Scientist: The target is a Streptomyces toxin of the HicA family, from a type II toxin-antitoxin system, possibly just one domain of it. What does its binding site look like?

Colleague: It spans strands, adjoining loops and a helix, mixing aromatic and charged side chains. Every structure and binding outcome here is a prediction from modeled complexes, not a measurement.

Scientist: The target sequence is MAGEVSRLLRELRRAGAHIERTPGGHWRVSHPQANRLVFLACTPSGSRWKANRITELRHAGIPVNET

The starting 88-residue minibinder is GGDDGAKEDQLEDLEDDPQAFAEYVLQLIKNGDIPPAAASSSSSSSSSSSARRLARATKKVYKKNKKKLAKLDLPPEVKAYLDAVAAS

The first variant is p.Gln27Met. The binder's Gln27, in helix 2, rests against target Arg36 and Leu37. What happens?

Colleague: The calculation has no preference. Methionine, similar in length, covers the same residues, while the salt bridge to target Arg36 passes from binder Asp3 to Asp33. The starting design remains the reference, our best so far.

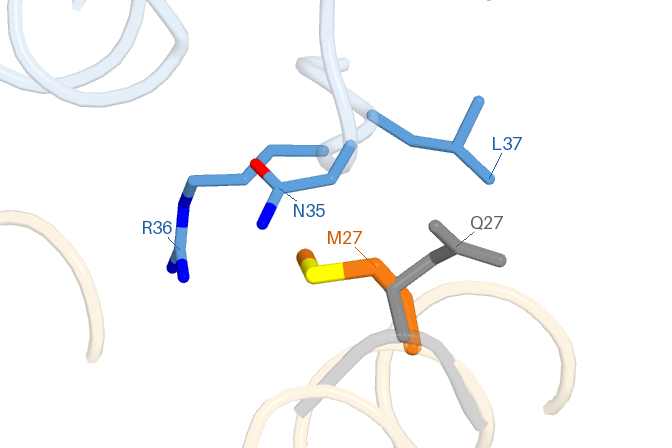
The p.Gln27Met substitution beside target Asn35, Arg36 and Leu37, with the old side chain gray, the new orange and target residues blue. Throughout, dashed lines are the polar contacts of just the one model drawn; only those that persist from model to model count as bonds in the text.

Scientist: Next is p.Asp3Leu + p.Asp9Glu + p.Tyr24Phe. In helix 1, Asp3 pairs with target Arg36 and hydrogen-bonds to His59, and Asp9 pairs with Arg53. Tyr24 contacts target Phe39 and hydrogen-bonds to Glu56.

Colleague: Neither favored nor disfavored. Leu3 lies against target Thr55 and His59, Glu9 keeps the salt bridge, and Phe24, lacking a hydroxyl, loses Glu56. Gains and losses may cancel.

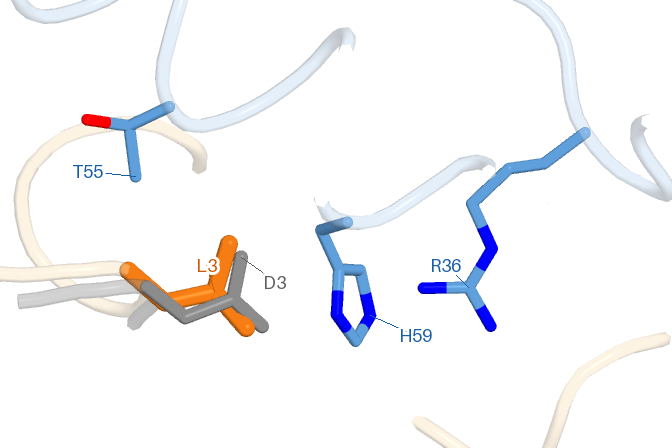
The p.Asp3Leu substitution with target Arg36, Thr55 and His59.

Scientist: What about p.Asp16Asn + p.Asp17Pro + p.Gln19Glu? Loop residue Asp17 hydrogen-bonds to target Thr22 and His26, while Asp16 and Gln19 only graze target Gly24 and Pro23.

Colleague: The calculation strongly disfavors it and finds no reliable binding arrangement. Proline cannot reproduce aspartate's hydrogen bonds and constrains the backbone, making it the likeliest cause, though it isn't tested alone.

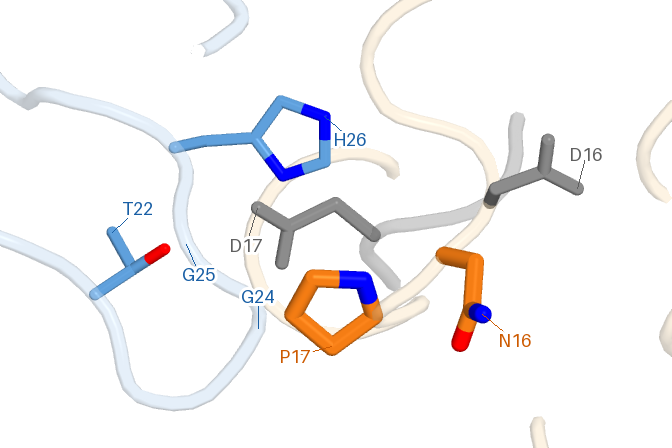
The p.Asp17Pro + p.Asp16Asn substitutions near target Thr22, Gly24 and His26.

Scientist: And p.Asp3Leu alone, replacing the partner of target Arg36 and His59?

Colleague: That is favored and becomes the reference. Leu3 settles on target Thr55 and His59, and binder Ala6, Asp9 and Asn31 gain contacts with Thr55, Asn52 and Arg36, respectively. Nonpolar packing probably outweighs an exposed salt bridge. It also suggests that p.Asp9Glu, p.Tyr24Phe or both offset the benefit earlier.

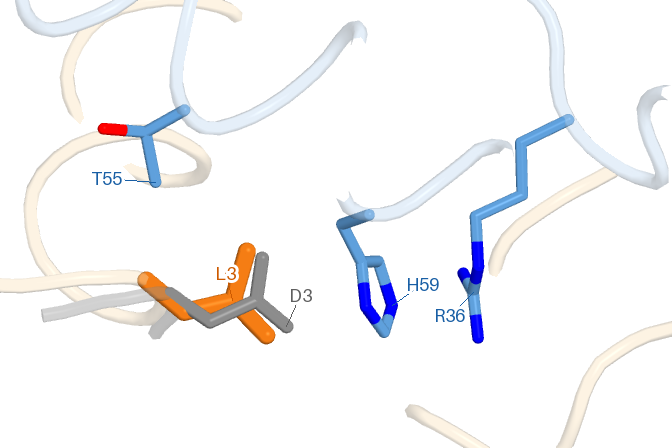
The p.Asp3Leu substitution beside target Arg36, Thr55 and His59.

Scientist: Then p.Leu3Phe + p.Glu23Lys + p.Tyr24Phe. Leu3 touches target Thr55 and His59, Glu23 pairs with Arg28, and Tyr24 meets Phe39 and Glu56.

Colleague: This one is heavily disfavored. Phe3 finds no lasting contact, Lys23 puts a positive charge beside target Arg28, and Phe24 again drops the hydrogen bond. Each could contribute.

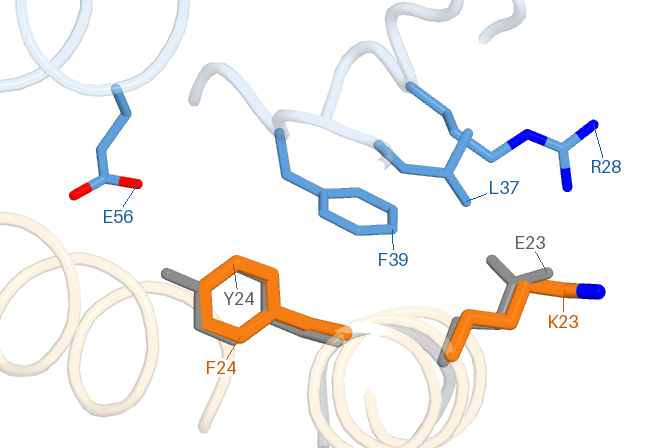
The p.Glu23Lys + p.Tyr24Phe substitutions with target Arg28, Phe39 and Glu56.

Scientist: How about p.Lys60Arg, in helix 4, where the lysine has no regular target contact?

Colleague: The calculation is indifferent. Arginine keeps the charge and likewise stays off the target.

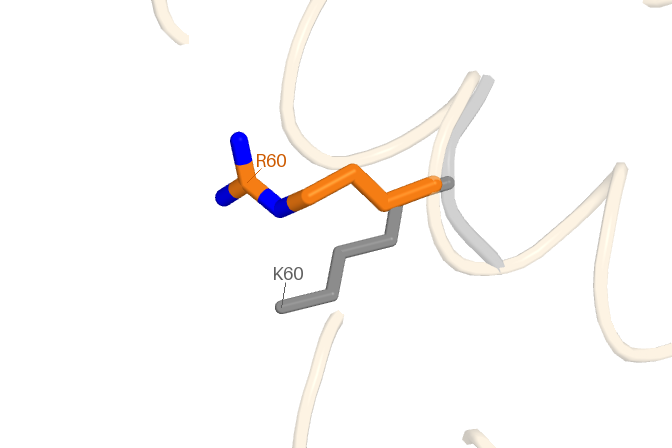
The p.Lys60Arg substitution, with no target residue close enough to show.

Scientist: Consider p.Gly2Asp + p.Ala6Asp + p.Gln10Lys, all in helix 1. Gly2 brushes target Thr55, and Ala6 nestles against Asn52, Thr55 and Glu56. Gln10 hydrogen-bonds to the target's Phe39 backbone and touches Arg53 and Glu56.

Colleague: It is disfavored. Asp2 has no stable partner. Asp6 pairs with target Arg53 but sits near Glu56, while Lys10 keeps the backbone bond and pairs with Glu56 but sits near Arg53. Binder Asp9 loses its salt bridge. With opposite target charges so close, each new attraction seems to bring a repulsion.

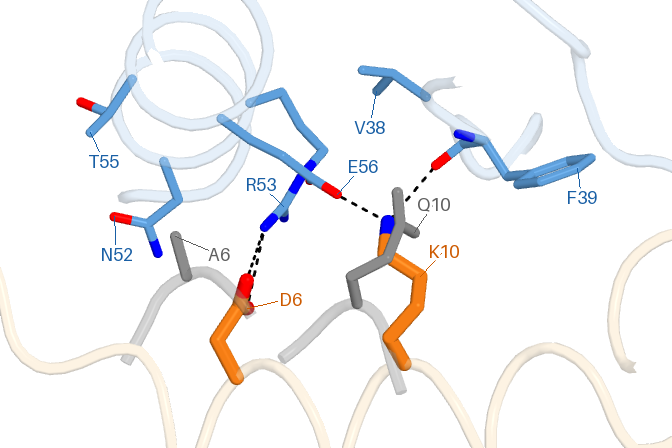
The p.Gln10Lys + p.Ala6Asp substitutions among target Phe39, Asn52, Arg53 and Glu56.

Scientist: What of p.Lys7Ile? That lysine lies near target Arg36, another positive charge.

Colleague: It comes out level with the reference. Isoleucine removes the like-charge pairing but only skims target Glu56, so the repulsion probably costs little.

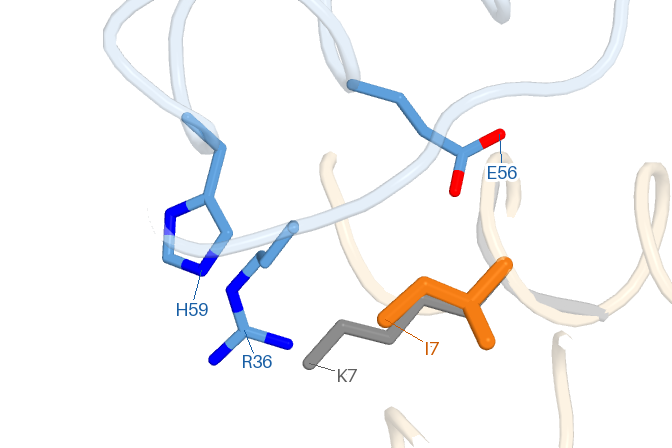
The p.Lys7Ile substitution near target Arg36, Glu56 and His59.

Scientist: And p.Gly2Ser, where glycine just reaches target Thr55?

Colleague: The calculation favors neither. Serine makes the same marginal contact.

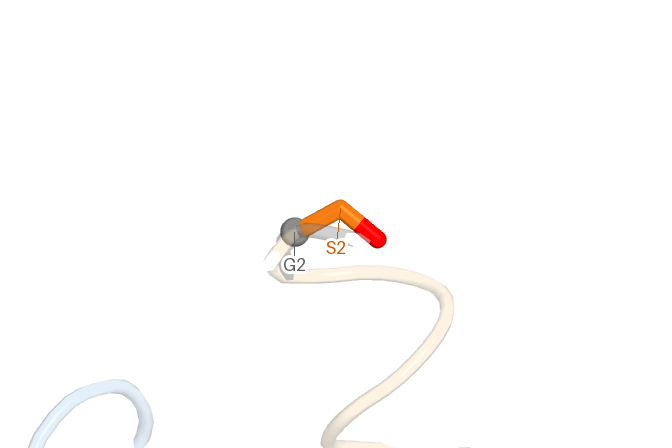
The p.Gly2Ser substitution, with no target residue near enough to draw.

Scientist: Now p.Leu3Ala + p.Gln10Glu + p.Leu14Asn. Leu3 covers target Thr55 and His59, Gln10 bonds to the Phe39 backbone, and Leu14 lies on His26 and Phe39.

Colleague: Strongly disfavored, with no dependable placement of the binder. Both leucines give up nonpolar surface, and glutamate lacks glutamine's hydrogen-bond donor. Helix 1 plausibly loses several footholds at once.

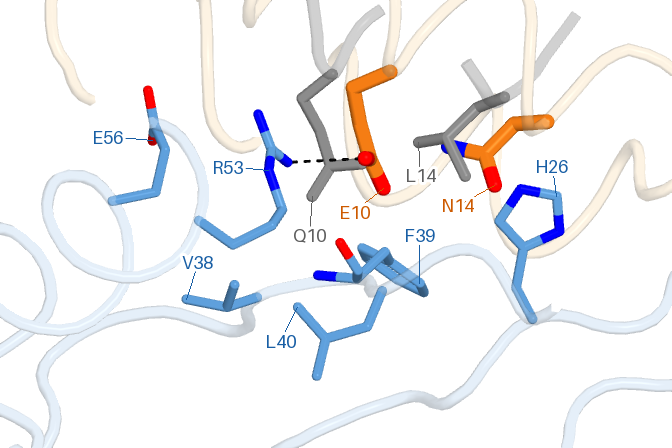
The p.Gln10Glu + p.Leu14Asn substitutions with target His26, Phe39, Arg53 and Glu56.

Scientist: What does p.Asn31Gln do? Asn31, in helix 2, hydrogen-bonds to the target's Asn35 backbone and touches Arg36.

Colleague: It makes no real difference to the calculation. The longer amide keeps both interactions.

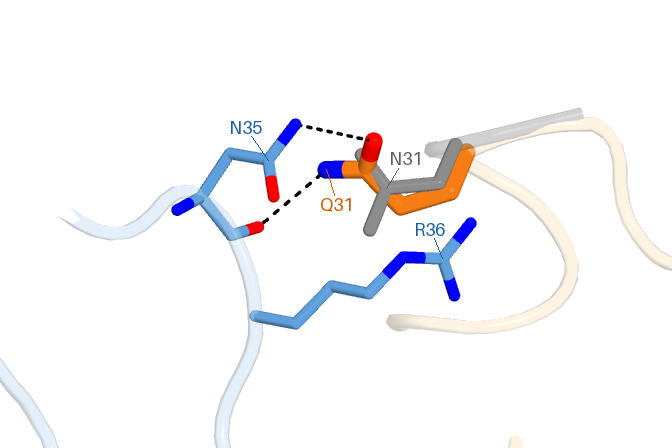
The p.Asn31Gln substitution beside target Asn35 and Arg36.

Scientist: Take p.Lys7Ile + p.Gln27Ser + p.Leu54Ile. Lys7 is near target Arg36, Gln27 contacts Arg36 and hydrogen-bonds to the Leu37 backbone, and Leu54, in helix 4, is off the interface.

Colleague: The calculation favors this set, and all three enter the reference. Ser27 keeps glutamine's contacts, Ile7 grazes target Arg36 and Glu56, and Ile54 stays away. Binder Leu28 now reaches Arg36, Tyr24 presses against Glu56, and Asn31 switches its hydrogen bond from Asn35 to His59. A smaller residue 27 may let helix 2 settle closer, but that is unproven, and p.Lys7Ile alone is neutral.

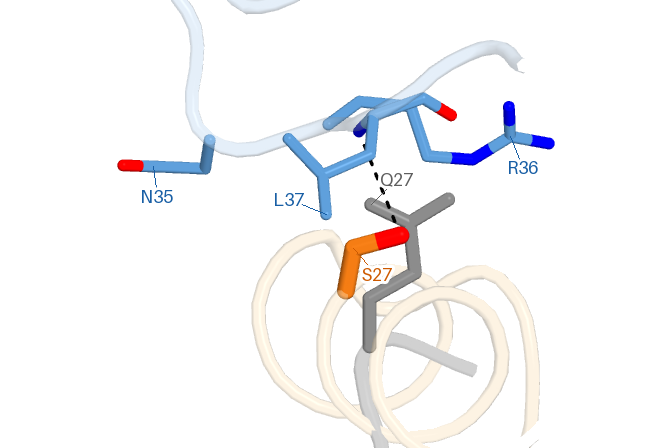
The p.Gln27Ser substitution with target Asn35, Arg36 and Leu37.

Scientist: Next, p.Leu3Ser. In this reference, Leu3 rests on target His59.

Colleague: It is disfavored. Serine still touches His59, but binder Asn31 and Asp33 lose interactions with it. Leucine's larger nonpolar surface probably helps organize this corner.

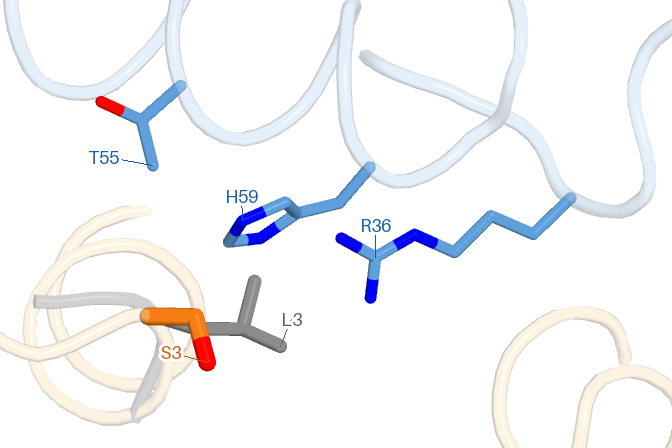
The p.Leu3Ser substitution near target Arg36, Thr55 and His59.

Scientist: And p.Leu3Asp + p.Ala6Asp + p.Ser27Trp? Leu3 meets target His59, Ala6 fits against Asn52, Thr55 and Glu56, and Ser27 bonds to the Leu37 backbone.

Colleague: The calculation disfavors it by a wide margin. Asp3 makes a backbone hydrogen bond with target Arg36, and Trp27 spreads over Asn35 to Leu37 without serine's bond. Asp6 bonds to target His59, but both it and binder Asp9 approach Glu56, and Asp9 loses Arg53. Repulsion and added bulk may be shifting the binder.

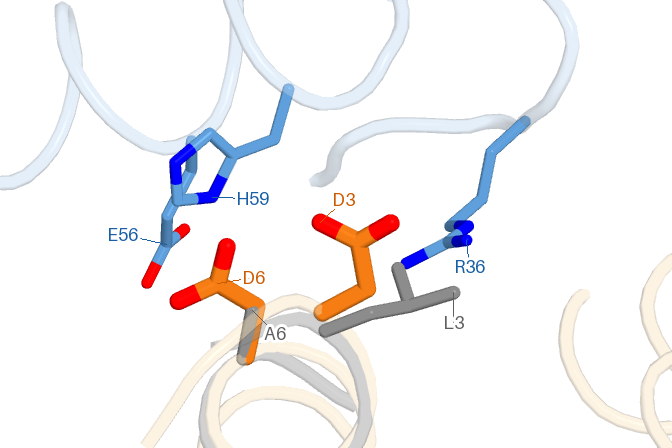
The p.Ala6Asp + p.Leu3Asp substitutions with target Arg36, Glu56 and His59, the old binder laid onto the new pose.

Scientist: What about p.Leu3Asp + p.Ala6Asp + p.Gln10Ile? Besides those Leu3 and Ala6 contacts, it involves Gln10's bond to the target's Phe39 backbone.

Colleague: That is sharply disfavored. Asp3 pairs with target Arg36, but Asp6 again crowds Glu56, and Ile10 lies on Phe39 and Glu56 without a side-chain hydrogen bond. Binder Asp9 loses its salt bridge and Tyr24 its bond to Glu56. The polar network seems to unravel.

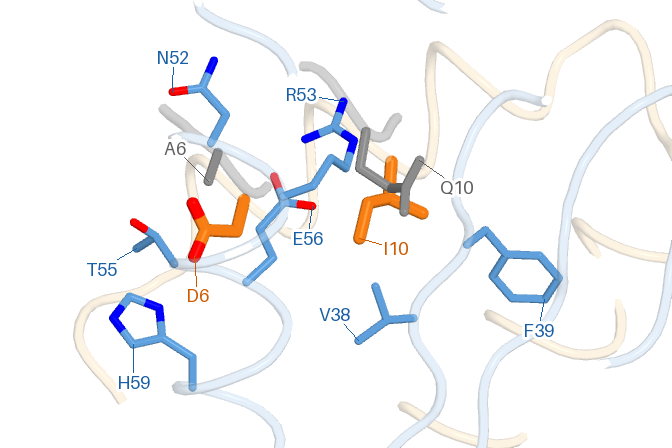
The p.Ala6Asp + p.Gln10Ile substitutions among target Phe39, Arg53, Glu56 and His59.

Scientist: How does p.Glu8Val fare? Glu8 is in helix 1 but has no consistent target contact.

Colleague: The calculation treats it as a tie. Valine doesn't engage the target either.

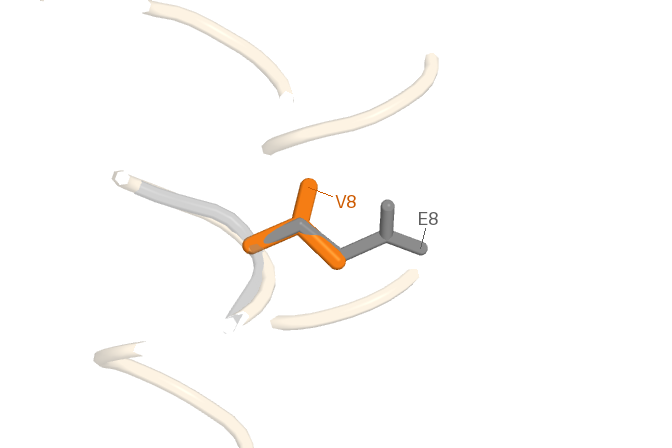
The p.Glu8Val substitution, with no target residue within drawing range.

Scientist: Then p.Ala6Asp + p.Gln10Leu + p.Asp33Glu. Ala6 sits against the target helix, Gln10 bonds to the Phe39 backbone, and loop residue Asp33 pairs with Arg36 and hydrogen-bonds to His59.

Colleague: It is strongly disfavored. Asp6 faces target Glu56, Leu10 touches Val38 and Phe39 without the bond, and Glu33 disengages. Binder Asp13 replaces Asp9 as Arg53's partner and loses a bond to His26. Every variant containing p.Ala6Asp is disfavored, which makes it suspect, although it never appears alone.

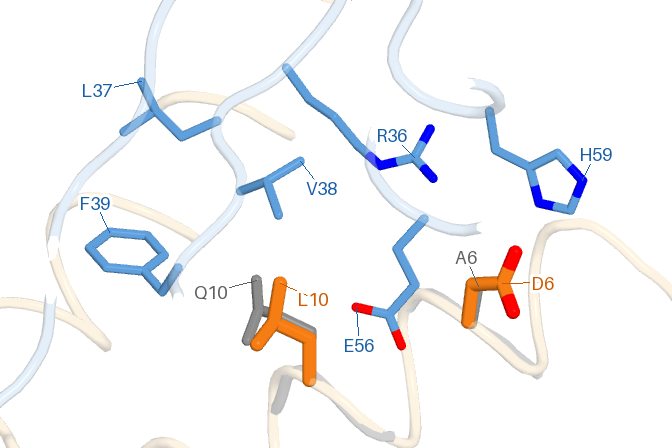
The p.Ala6Asp + p.Gln10Leu substitutions with target Val38, Phe39 and Glu56, the old binder superimposed on the new pose.

Scientist: Now p.Ser40Ala + p.Asn65Leu + p.Pro76Lys, in helices 3, 4 and 5. None of the original residues has a persistent target contact.

Colleague: The calculation favors it, making it the reference. The new residues also stay off the target, so contacts don't explain the gain. Alanine, leucine and lysine generally suit helices better than the residues they replace, so a steadier fold is one possibility.

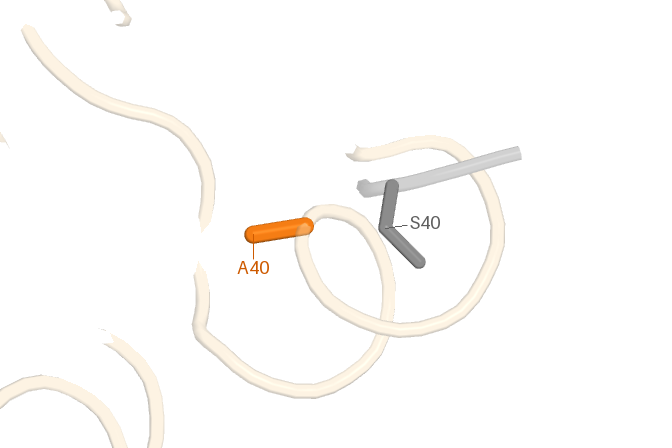
The p.Ser40Ala substitution, with no target residue near enough to appear.

Scientist: And p.Ala37Gly, in helix 3, where alanine is clear of the target?

Colleague: Neither is favored. Glycine makes no lasting contact, and the reference stands.

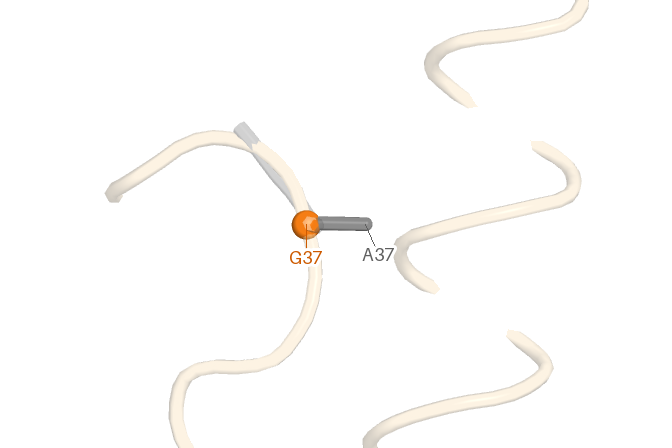
The p.Ala37Gly substitution, with no target residue close enough to draw.

Scientist: Which design is best overall?

Colleague: The one carrying p.Asp3Leu + p.Lys7Ile + p.Gln27Ser + p.Ser40Ala + p.Leu54Ile + p.Asn65Leu + p.Pro76Lys. The calculation strongly favors it over the start and predicts its interface confidently.

Its sequence is GGLDGAIEDQLEDLEDDPQAFAEYVLSLIKNGDIPPAAAASSSSSSSSSSARRIARATKKVYKKLKKKLAKLDLPKEVKAYLDAVAAS

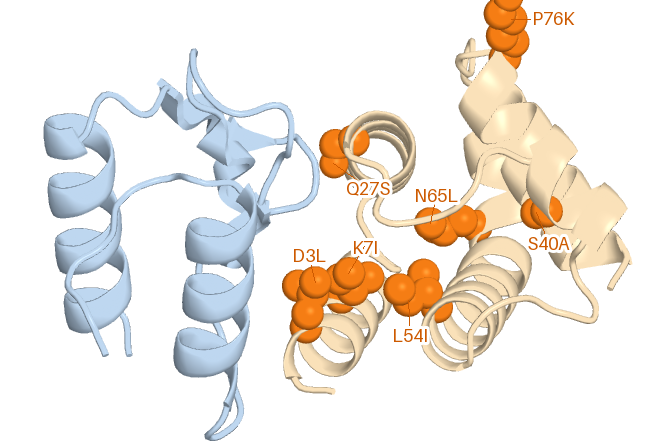
The whole final complex, with the target pale blue, the binder pale orange and side chains that differ from the start as orange spheres.

Scientist: So what does this target want from a binder?

Colleague: The predictions favor an interface carried by helices 1 and 2 and their following loops. Binder Leu14, Ala20 and Tyr24 surround target Phe39 with nonpolar surface, while Gln10's amide bonds to its backbone and Tyr24's hydroxyl to Glu56. Against the target helix, they favor leucine at binder position 3 and a small, uncharged residue at 6.

Acidic binder residues match the target's arginines: Asp9 with Arg53, Glu23 with Arg28 and Asp33 with Arg36. Binder Asp13 and Asp17 hydrogen-bond to His26, Ser27 to the Leu37 backbone and Asn31 to His59. Methionine at 27 and glutamine at 31 are tolerated in earlier references.

The predictions argue against serine or aspartate at binder position 3. Less certainly, because these occur only in combinations, they argue against acid at 6, losing the amide at 10, a polar residue at 14, proline at 17, positive charge at 23, losing the hydroxyl at 24 and tryptophan at 27.